Biochemist: The target is an ArsR/SmtB family metalloregulator from Gemmatimonadota: MKKISRVFKALSDDTRLTIMGLVFRHGHLCVCETERILGISQSKASRHLRYLRDSGVLEDEREGLIINYRLPRDQNDELSTILAMLRELLAGRPIPDSGSVLVQMRAEREAA

The starting binder is a nanobody, numbered sequentially along its chain: EVQLVESGGGLVQAGGSLRLSCVASGIIDPNSWMAWYRQPPGNERDWVATIERKYASYADSVKGRFTVSRDNAKNTLYLQMNSLEPEDTATYYCWDEDNNIWGQGTLVTVSS

A model of the two together, with the target as the first chain:
């Protein structure tokens, strides 16, 4: 019961819901991508991503010098069910236009 | 090294249909995030659709008209495009998140 409650508390925030929508679309986010797309400070972006990680909704994964936040590769049935519901709920909602920004940022890091 | 090759693009009249394919040259994790992006002439590359496991997500502009699917046995990602509009004219790119690789693109032109 505490784990489910922790997940719902982490998802009970408009910014974190927007982050989840972006993750569903683009696979993962780092702090800088979140900052850029949402127009929030680095400290706010970092805090939101870590909160989602600490709740078990996201996990972090290192890619070179970048920390990416993504859906857990190993999900129990409860988390999987919550995430499936969230995908459906967010599919019809507007979120910031992000595709071109992410493509550009990821290409620049890969070329380096 | 995994490489992605898109095909199936071409000239089609508005209201028509096309099916794009993206074939991987190596083994791709069945649970990998794979996606379609598109770059309209004179514009930035933007997100179209994502598939992860059985879950698909779509940009609002293509929802209900486009369907993403994958055939893991053939290492192929598909994009079925129905009810095409001139605004769908773009180079379509396949992306694999696990390997962070893009295909070369396939041009779709929709004439009125």
């Amino acid at each position: 019961m505490k784990k489910i409650s922790r997940v719902f508390k982490a998802l009970s925030d408009d910014t974190r819901l927007t982050i989840m929508g972006l993750v569903f679309r683009h696979g993962h986010l780092c702090v800088c991508e979140t900052e850029r797309i949402l127009g929030i400070s680095q400290s706010k972006a970092s805090r939101h991503l870590r909160y989602l990680r600490d709740s078990g909704v996201l996990e972090d994964e290192r890619e070179g010098l970048i920390i990416n936040y993504r859906l857990p590769r190993d999900q129990n049935d409860e988390l999987s069910t919550i995430l499936a519901m969230l995908r459906e709920l967010l599919a019809g909602r507007p979120i910031p236009d992000s595709g071109s920004v992410l493509v550009q940022m990821r290409a620049e890091r890969e070329a380096a | 090294e995994v490489q992605l090759v898109e095909s199936g693009g071409g000239l089609v009249q508005a209201g028509g249909s096309l099916r794009l394919s993206c074939v991987a040259s190596g083994i791709i994790d069945p649970n990998s995030w794979m996606a379609w992006y598109r770059q309209p002439p004179g514009n930035e590359r933007d997100w179209v659709a994502t598939i992860e496991r059985k879950y698909a997500s779509y940009a609002d502009s293509v929802k209900g008209r486009f369907t993403v699917s994958r055939d893991n046995a053939k290492n192929t990602l598909y994009l079925q495009m129905n009810s095409l509009e001139p605004e769908d004219t773009a180079t379509y790119y396949c992306w694999d998140e696990d390997n962070n690789i893009w295909g070369q693109g396939t041009l779709v032109t929709v004439s009125s």

Where do they meet?

Structural biologist: Every structure and outcome here is computed, not measured. The nanobody surrounds target residues F24 to H28, where a helix runs into a loop. CDR2 faces the target's helical A84 and R87, CDR3 reaches its R70 and R73, and framework residues lean against its S100 and V103. Each variant is compared with the reference, the best design so far.

Biochemist: Is R53S with Y55N, both in CDR2, likely to strengthen binding?

Structural biologist: No, it probably weakens it. In the reference, R53 grazes target Q75 and Y55 rests against target A84 and R87. The variant has no reliable pose. Two smaller side chains may cover that helix poorly, but their effects can't be separated.

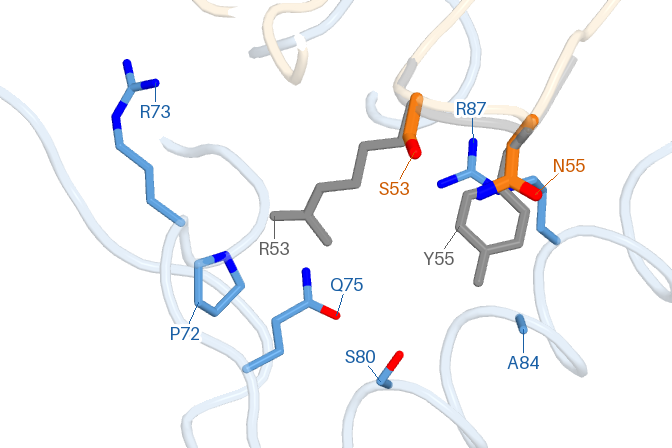
R53S and Y55N near target Q75, A84 and R87, with old side chains gray, new ones orange and target residues blue. Only one of the repeated predictions is pictured each time, with dashes for its possible hydrogen bonds; the text follows the consensus of the predictions, so the two can differ.

Biochemist: With Y55F alone, would predicted binding be weaker or stronger?

Structural biologist: Probably neither. Phenylalanine keeps the ring that lies against target A84 and R87, so the hydroxyl seems dispensable here, though the variant's pose is too uncertain to confirm that.

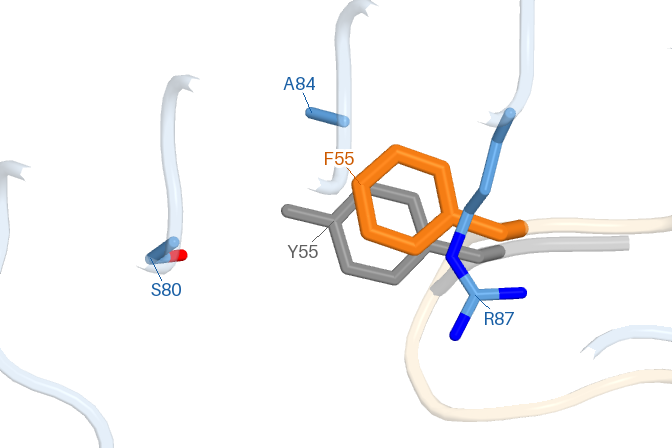
Y55F beside target S80, A84 and R87.

Biochemist: Is T50K with E52Q expected to make the binder stick better?

Structural biologist: No, predicted binding gets worse, and no dependable pose emerges. In CDR2, T50 hydrogen-bonds to the backbone of target R25, and E52 forms a salt bridge with target R87. Adding a positive charge and removing a negative one near two arginines is plausibly unfavorable.

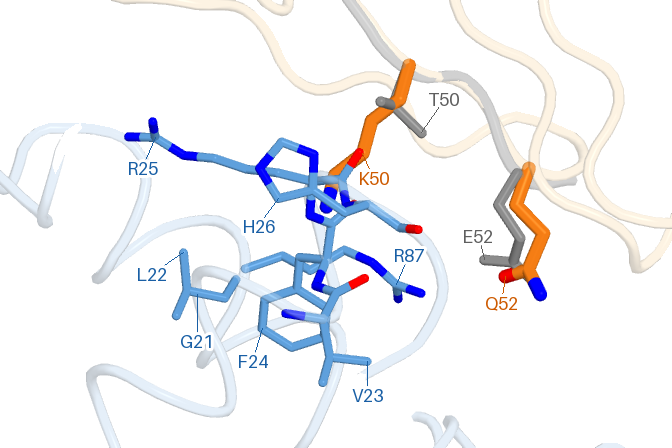
T50K and E52Q laid onto the earlier design's pose, near target F24, R25 and R87.

Biochemist: Is E52Y with E97Y positive, negative or null for predicted affinity?

Structural biologist: Negative, most likely. E97, in CDR3, lies against target G27 and H28, hydrogen-bonds to H28 and pairs with R70. Tyrosines can't form either glutamate's salt bridge and need more room, but without a trustworthy pose I can't say which substitution hurts.

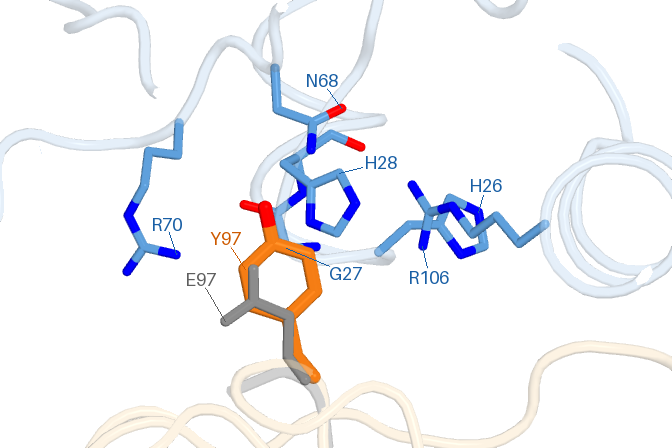
E97Y laid onto the earlier design's pose, near target G27, H28 and R70.

Biochemist: How does predicted affinity change with E52V and E97Q?

Structural biologist: It falls. The charges that pair with target R87 and R70 are gone again, and these less bulky replacements may offer too little in return. The model can't place this variant with confidence either.

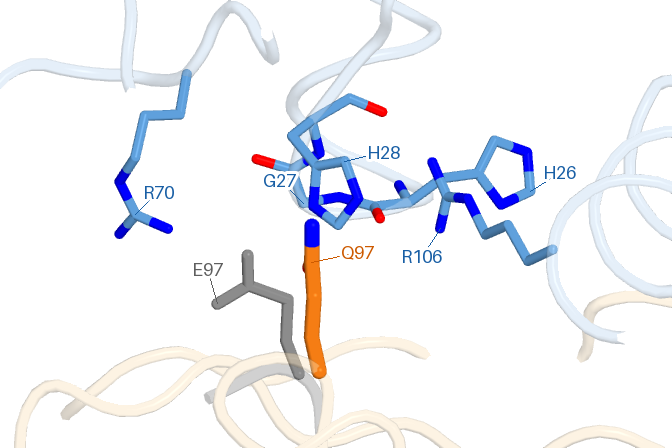
E97Q laid onto the earlier design's pose, near target H28 and R70.

Biochemist: Is E52N with Y55F likely to improve binding?

Structural biologist: No, it probably weakens it, and the pose is unresolved. Since Y55F alone is about neutral, suspicion falls on E52N: a short, uncharged amide can't keep the salt bridge to target R87.

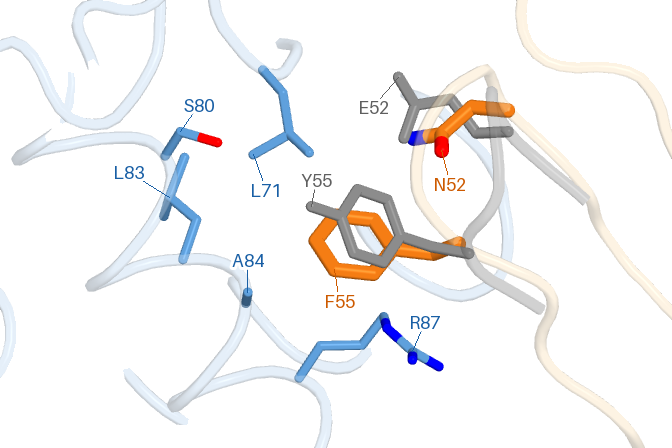
E52N and Y55F near target L71, A84 and R87.

Biochemist: Is the variant with W33I in CDR1 and A56E in CDR2 predicted to bind more weakly or more strongly?

Structural biologist: More strongly, most likely, so this becomes the reference. W33 touches target G27 and L71 and hydrogen-bonds to the backbone of F24; isoleucine keeps only the G27 contact. Position 56 has no steady partner before or after. Binder E97 gains a salt bridge to target R73, but the local contacts don't explain the improvement.

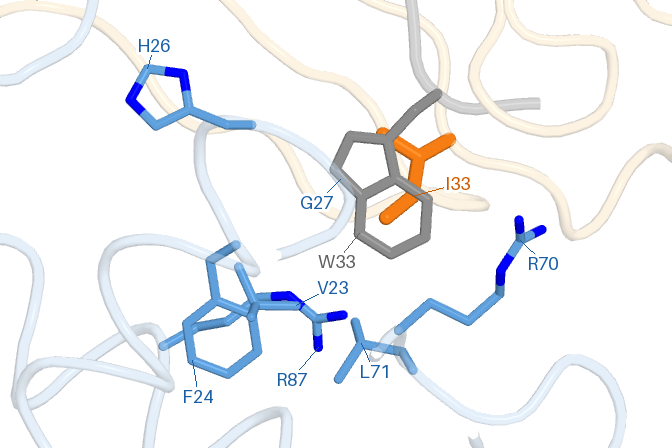
W33I beside target F24, G27 and L71.

Biochemist: Is E52D with Y55S expected to help it stick?

Structural biologist: No, predicted binding stays roughly level, and the reference stands. Aspartate preserves the salt bridge to target R87. S55 still touches R87 but loses A84, while binder S57 gains a hydrogen bond to R87. Those polar contacts may make up for the missing ring.

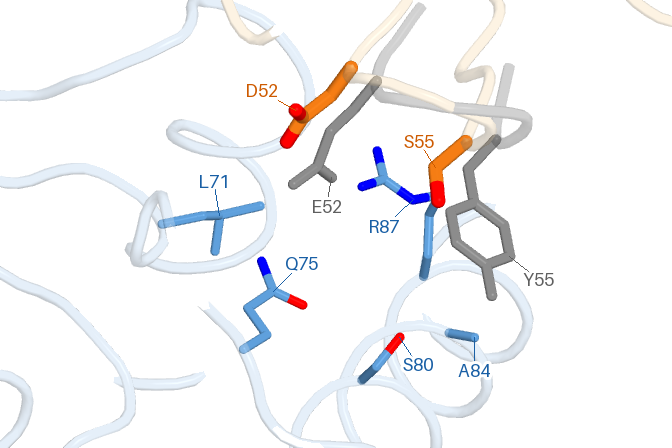
E52D and Y55S near target A84 and R87.

Biochemist: How would you rate I33W with E56P?

Structural biologist: Null, most likely, so I33 and E56 stay. Tryptophan regains its hydrogen bond to the backbone of target F24 and touches G27, R70 and L71, while binder E97 loses its bridge to target R73. Proline has no steady partner. Apparently either hydrophobic residue can serve at 33, given a suitable residue at 56.

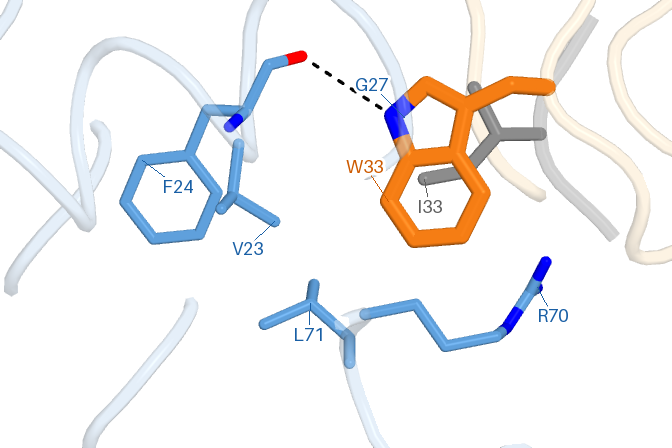
I33W beside target F24, G27, R70 and L71.

Biochemist: What happens to predicted affinity with S32A and N100I?

Structural biologist: It falls sharply, leaving no credible pose. S32, in CDR1, only brushes target R73, whereas N100, in CDR3, hydrogen-bonds to E63 on a target strand. Isoleucine's side chain can't bond to that carboxylate, which makes it the likelier cause, though it isn't tested alone.

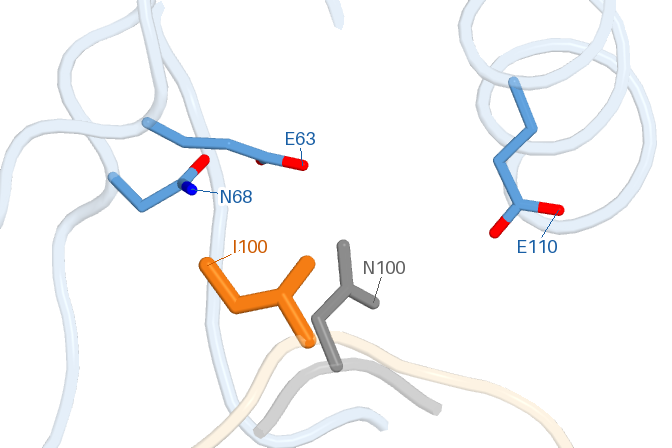
N100I near target E63 and N68.

Biochemist: Is E52W likely to strengthen binding?

Structural biologist: Yes, the predicted gain is large, and this is the new reference. Tryptophan trades the salt bridge with target R87 for contact with F24, L71, L83, A84 and R87 itself. Binder Y55 also gains a hydrogen bond to target E88, although a few framework contacts lapse. I infer that the indole fills a largely hydrophobic patch that glutamate leaves unused. Valine and asparagine may be too small for that, and the tyrosine variant also carries E97Y, so it settles little.

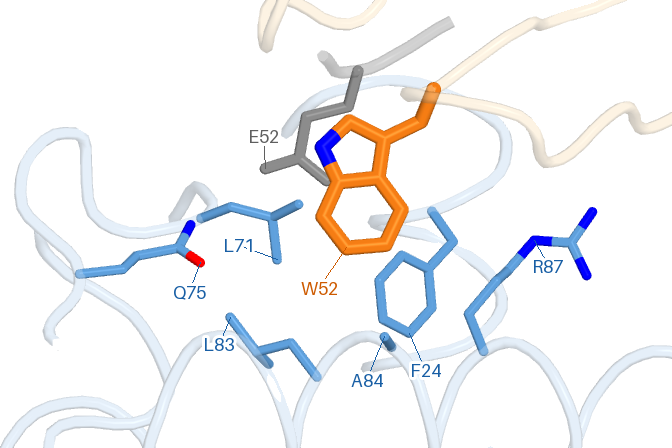
E52W among target F24, L71, L83, A84 and R87.

Biochemist: Would R53W, next door, make predicted binding weaker or stronger?

Structural biologist: Much weaker, most likely. In this reference, R53 hydrogen-bonds to target Q75 and S80. A rigid indole probably can't mimic arginine's reach and multiple donors at this polar spot, and the variant finds no convincing pose.

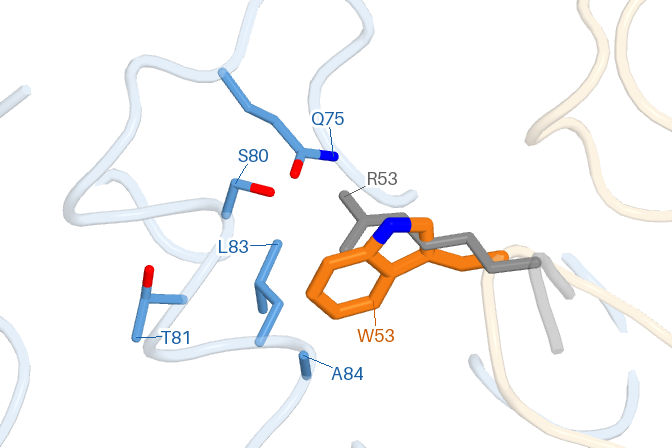
R53W laid onto the earlier design's pose, near target Q75, S80 and A84.

Biochemist: Does S57P, also in CDR2, improve the modelled grip?

Structural biologist: No, predicted binding is far worse, with no settled pose. Proline removes the hydroxyl available for serine's hydrogen bond to target R87. It also restricts the backbone, which could distort the stretch carrying W52 and Y55.

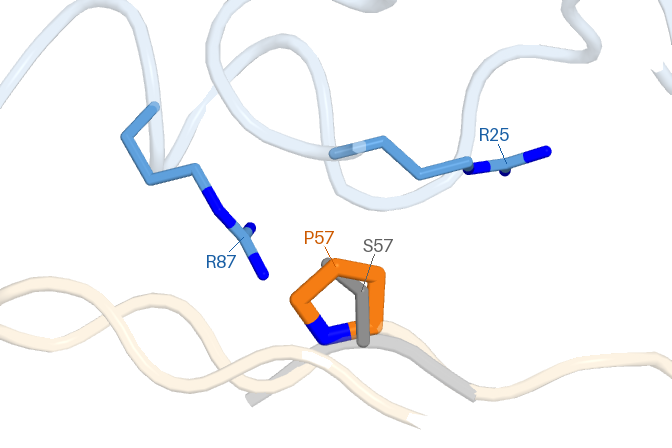
S57P laid onto the earlier design's pose, near target R25 and R87.

Biochemist: Is R53K with N100Q positive, negative or null?

Structural biologist: Negative, most likely. Lysine keeps the hydrogen bond to target S80 but loses Q75. Glutamine merely skims target E63 and its surroundings, without asparagine's hydrogen bond, and binder Y55 loses its bond to target E88. Both substitutions are conservative, so exact length and donor geometry seem to matter at one position or both.

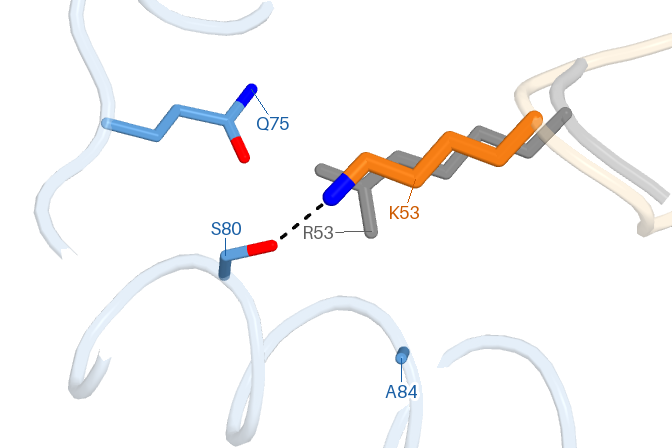
R53K near target Q75 and S80.

Biochemist: How does predicted affinity respond to D98A with N100L in CDR3?

Structural biologist: It drops steeply. D98 forms salt bridges with target R70 and R73, whereas alanine keeps just a backbone hydrogen bond to R73. Leucine touches target E63 without bonding to it. Leaving charged residues beside nonpolar side chains is a plausible cost, though I can't divide it between the two.

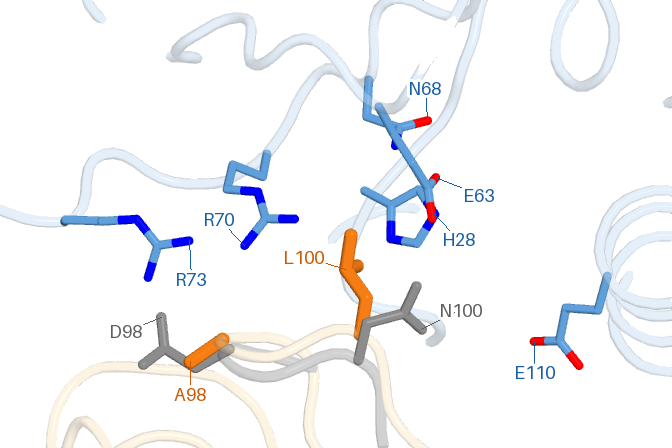
D98A and N100L near target E63, R70 and R73.

Biochemist: Is S57R with W95Q likely to tighten binding?

Structural biologist: No, it probably weakens it greatly. W95, in CDR3, covers target H26, G27 and H28, and glutamine offers much less flat surface. Arginine at 57 puts a positive charge where serine bonds to target R87. Either could be responsible, and there is no firm pose to consult.

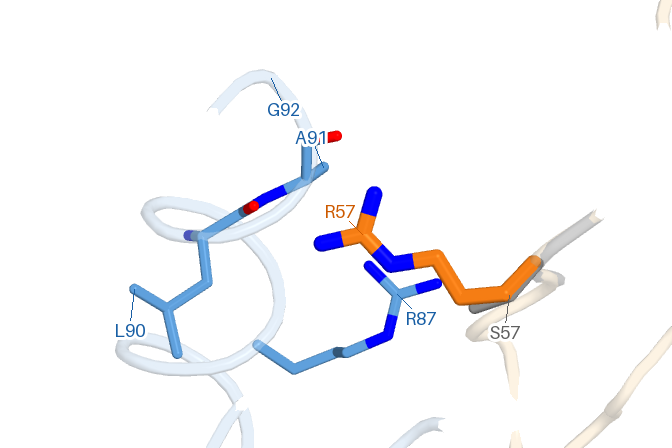
S57R laid onto the earlier design's pose, near target R87, L90 and A91.

Biochemist: Is the Y55G variant predicted to bind more weakly or more strongly?

Structural biologist: Far more weakly, most likely, and its placement is uncertain. Y55 now lies along target A84, R87 and E88 and hydrogen-bonds to E88. Glycine removes that side chain and may loosen CDR2. Serine is tolerated in the earlier D52 variant, so either flexibility is the problem or the ring matters more alongside W52.

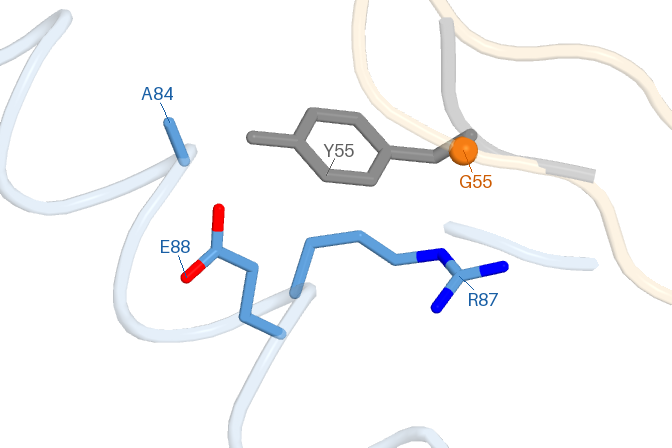
Y55G laid onto the earlier design's pose, near target A84, R87 and E88.

Biochemist: Is S57D with E97N expected to make it stick better?

Structural biologist: Yes, predicted binding improves greatly, and this becomes the reference. D57 exchanges serine's hydrogen bond to target R87 for a salt bridge with R25. N97 gives up the bridge to target R70, but keeps the hydrogen bond to H28 and adds one to the backbone of G27. Binder D98 still pairs with R70, which may make glutamate's charge expendable. Neither substitution is isolated, so the credit goes to the pair.

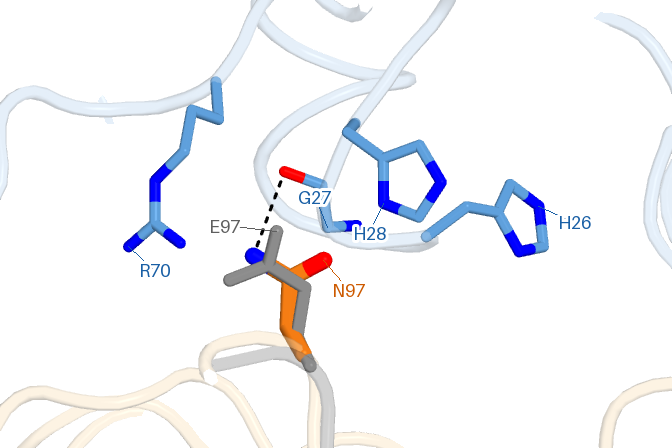
E97N beside target G27, H28 and R70.

Biochemist: Which design comes out best overall?

Structural biologist: That one, carrying W33I, E52W, A56E, S57D and E97N. It has a confidently modelled interface and is predicted to bind far better than the start: EVQLVESGGGLVQAGGSLRLSCVASGIIDPNSIMAWYRQPPGNERDWVATIWRKYEDYADSVKGRFTVSRDNAKNTLYLQMNSLEPEDTATYYCWDNDNNIWGQGTLVTVSS

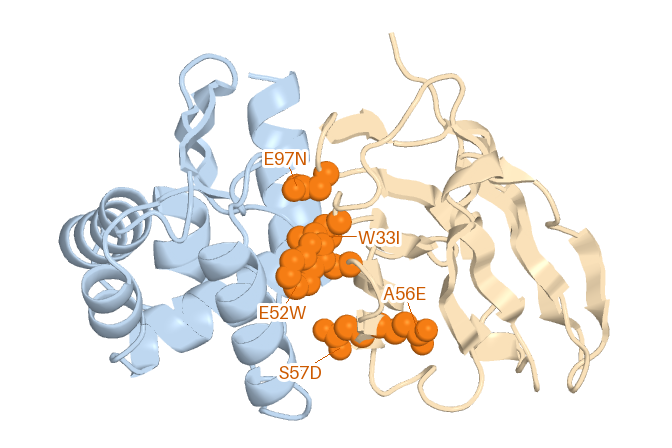
The final complex, with the target pale blue, the binder pale orange and side chains that differ from the start as orange spheres.

Biochemist: So what does this target want from a binder?

Structural biologist: The predictions favor, most clearly, tryptophan at binder position 52, against target F24, L71, L83, A84 and R87. Around it, they favor R53 for hydrogen bonds to target Q75 and S80, Y55 along the helix at A84 to E88, and an acid at 57 facing R25.

In CDR3 they favor W95 over the target's H26 to H28, N97 bonding to G27 and H28, D98 pairing with R70 and R73, and N100 bonding to E63, though this evidence comes from paired substitutions. Position 33 appears to accept isoleucine or tryptophan. Framework Y37 and W47 flank target H26 but remain untested.

They disfavor tryptophan at 53, glycine at 55 and proline at 57. Less certainly, they disfavor positive charges at 50 or 57, near the target's arginines, and nonpolar side chains at 98 or 100. The modelled gains come with ring packing on the hydrophobic patch and well-matched polar partners around it.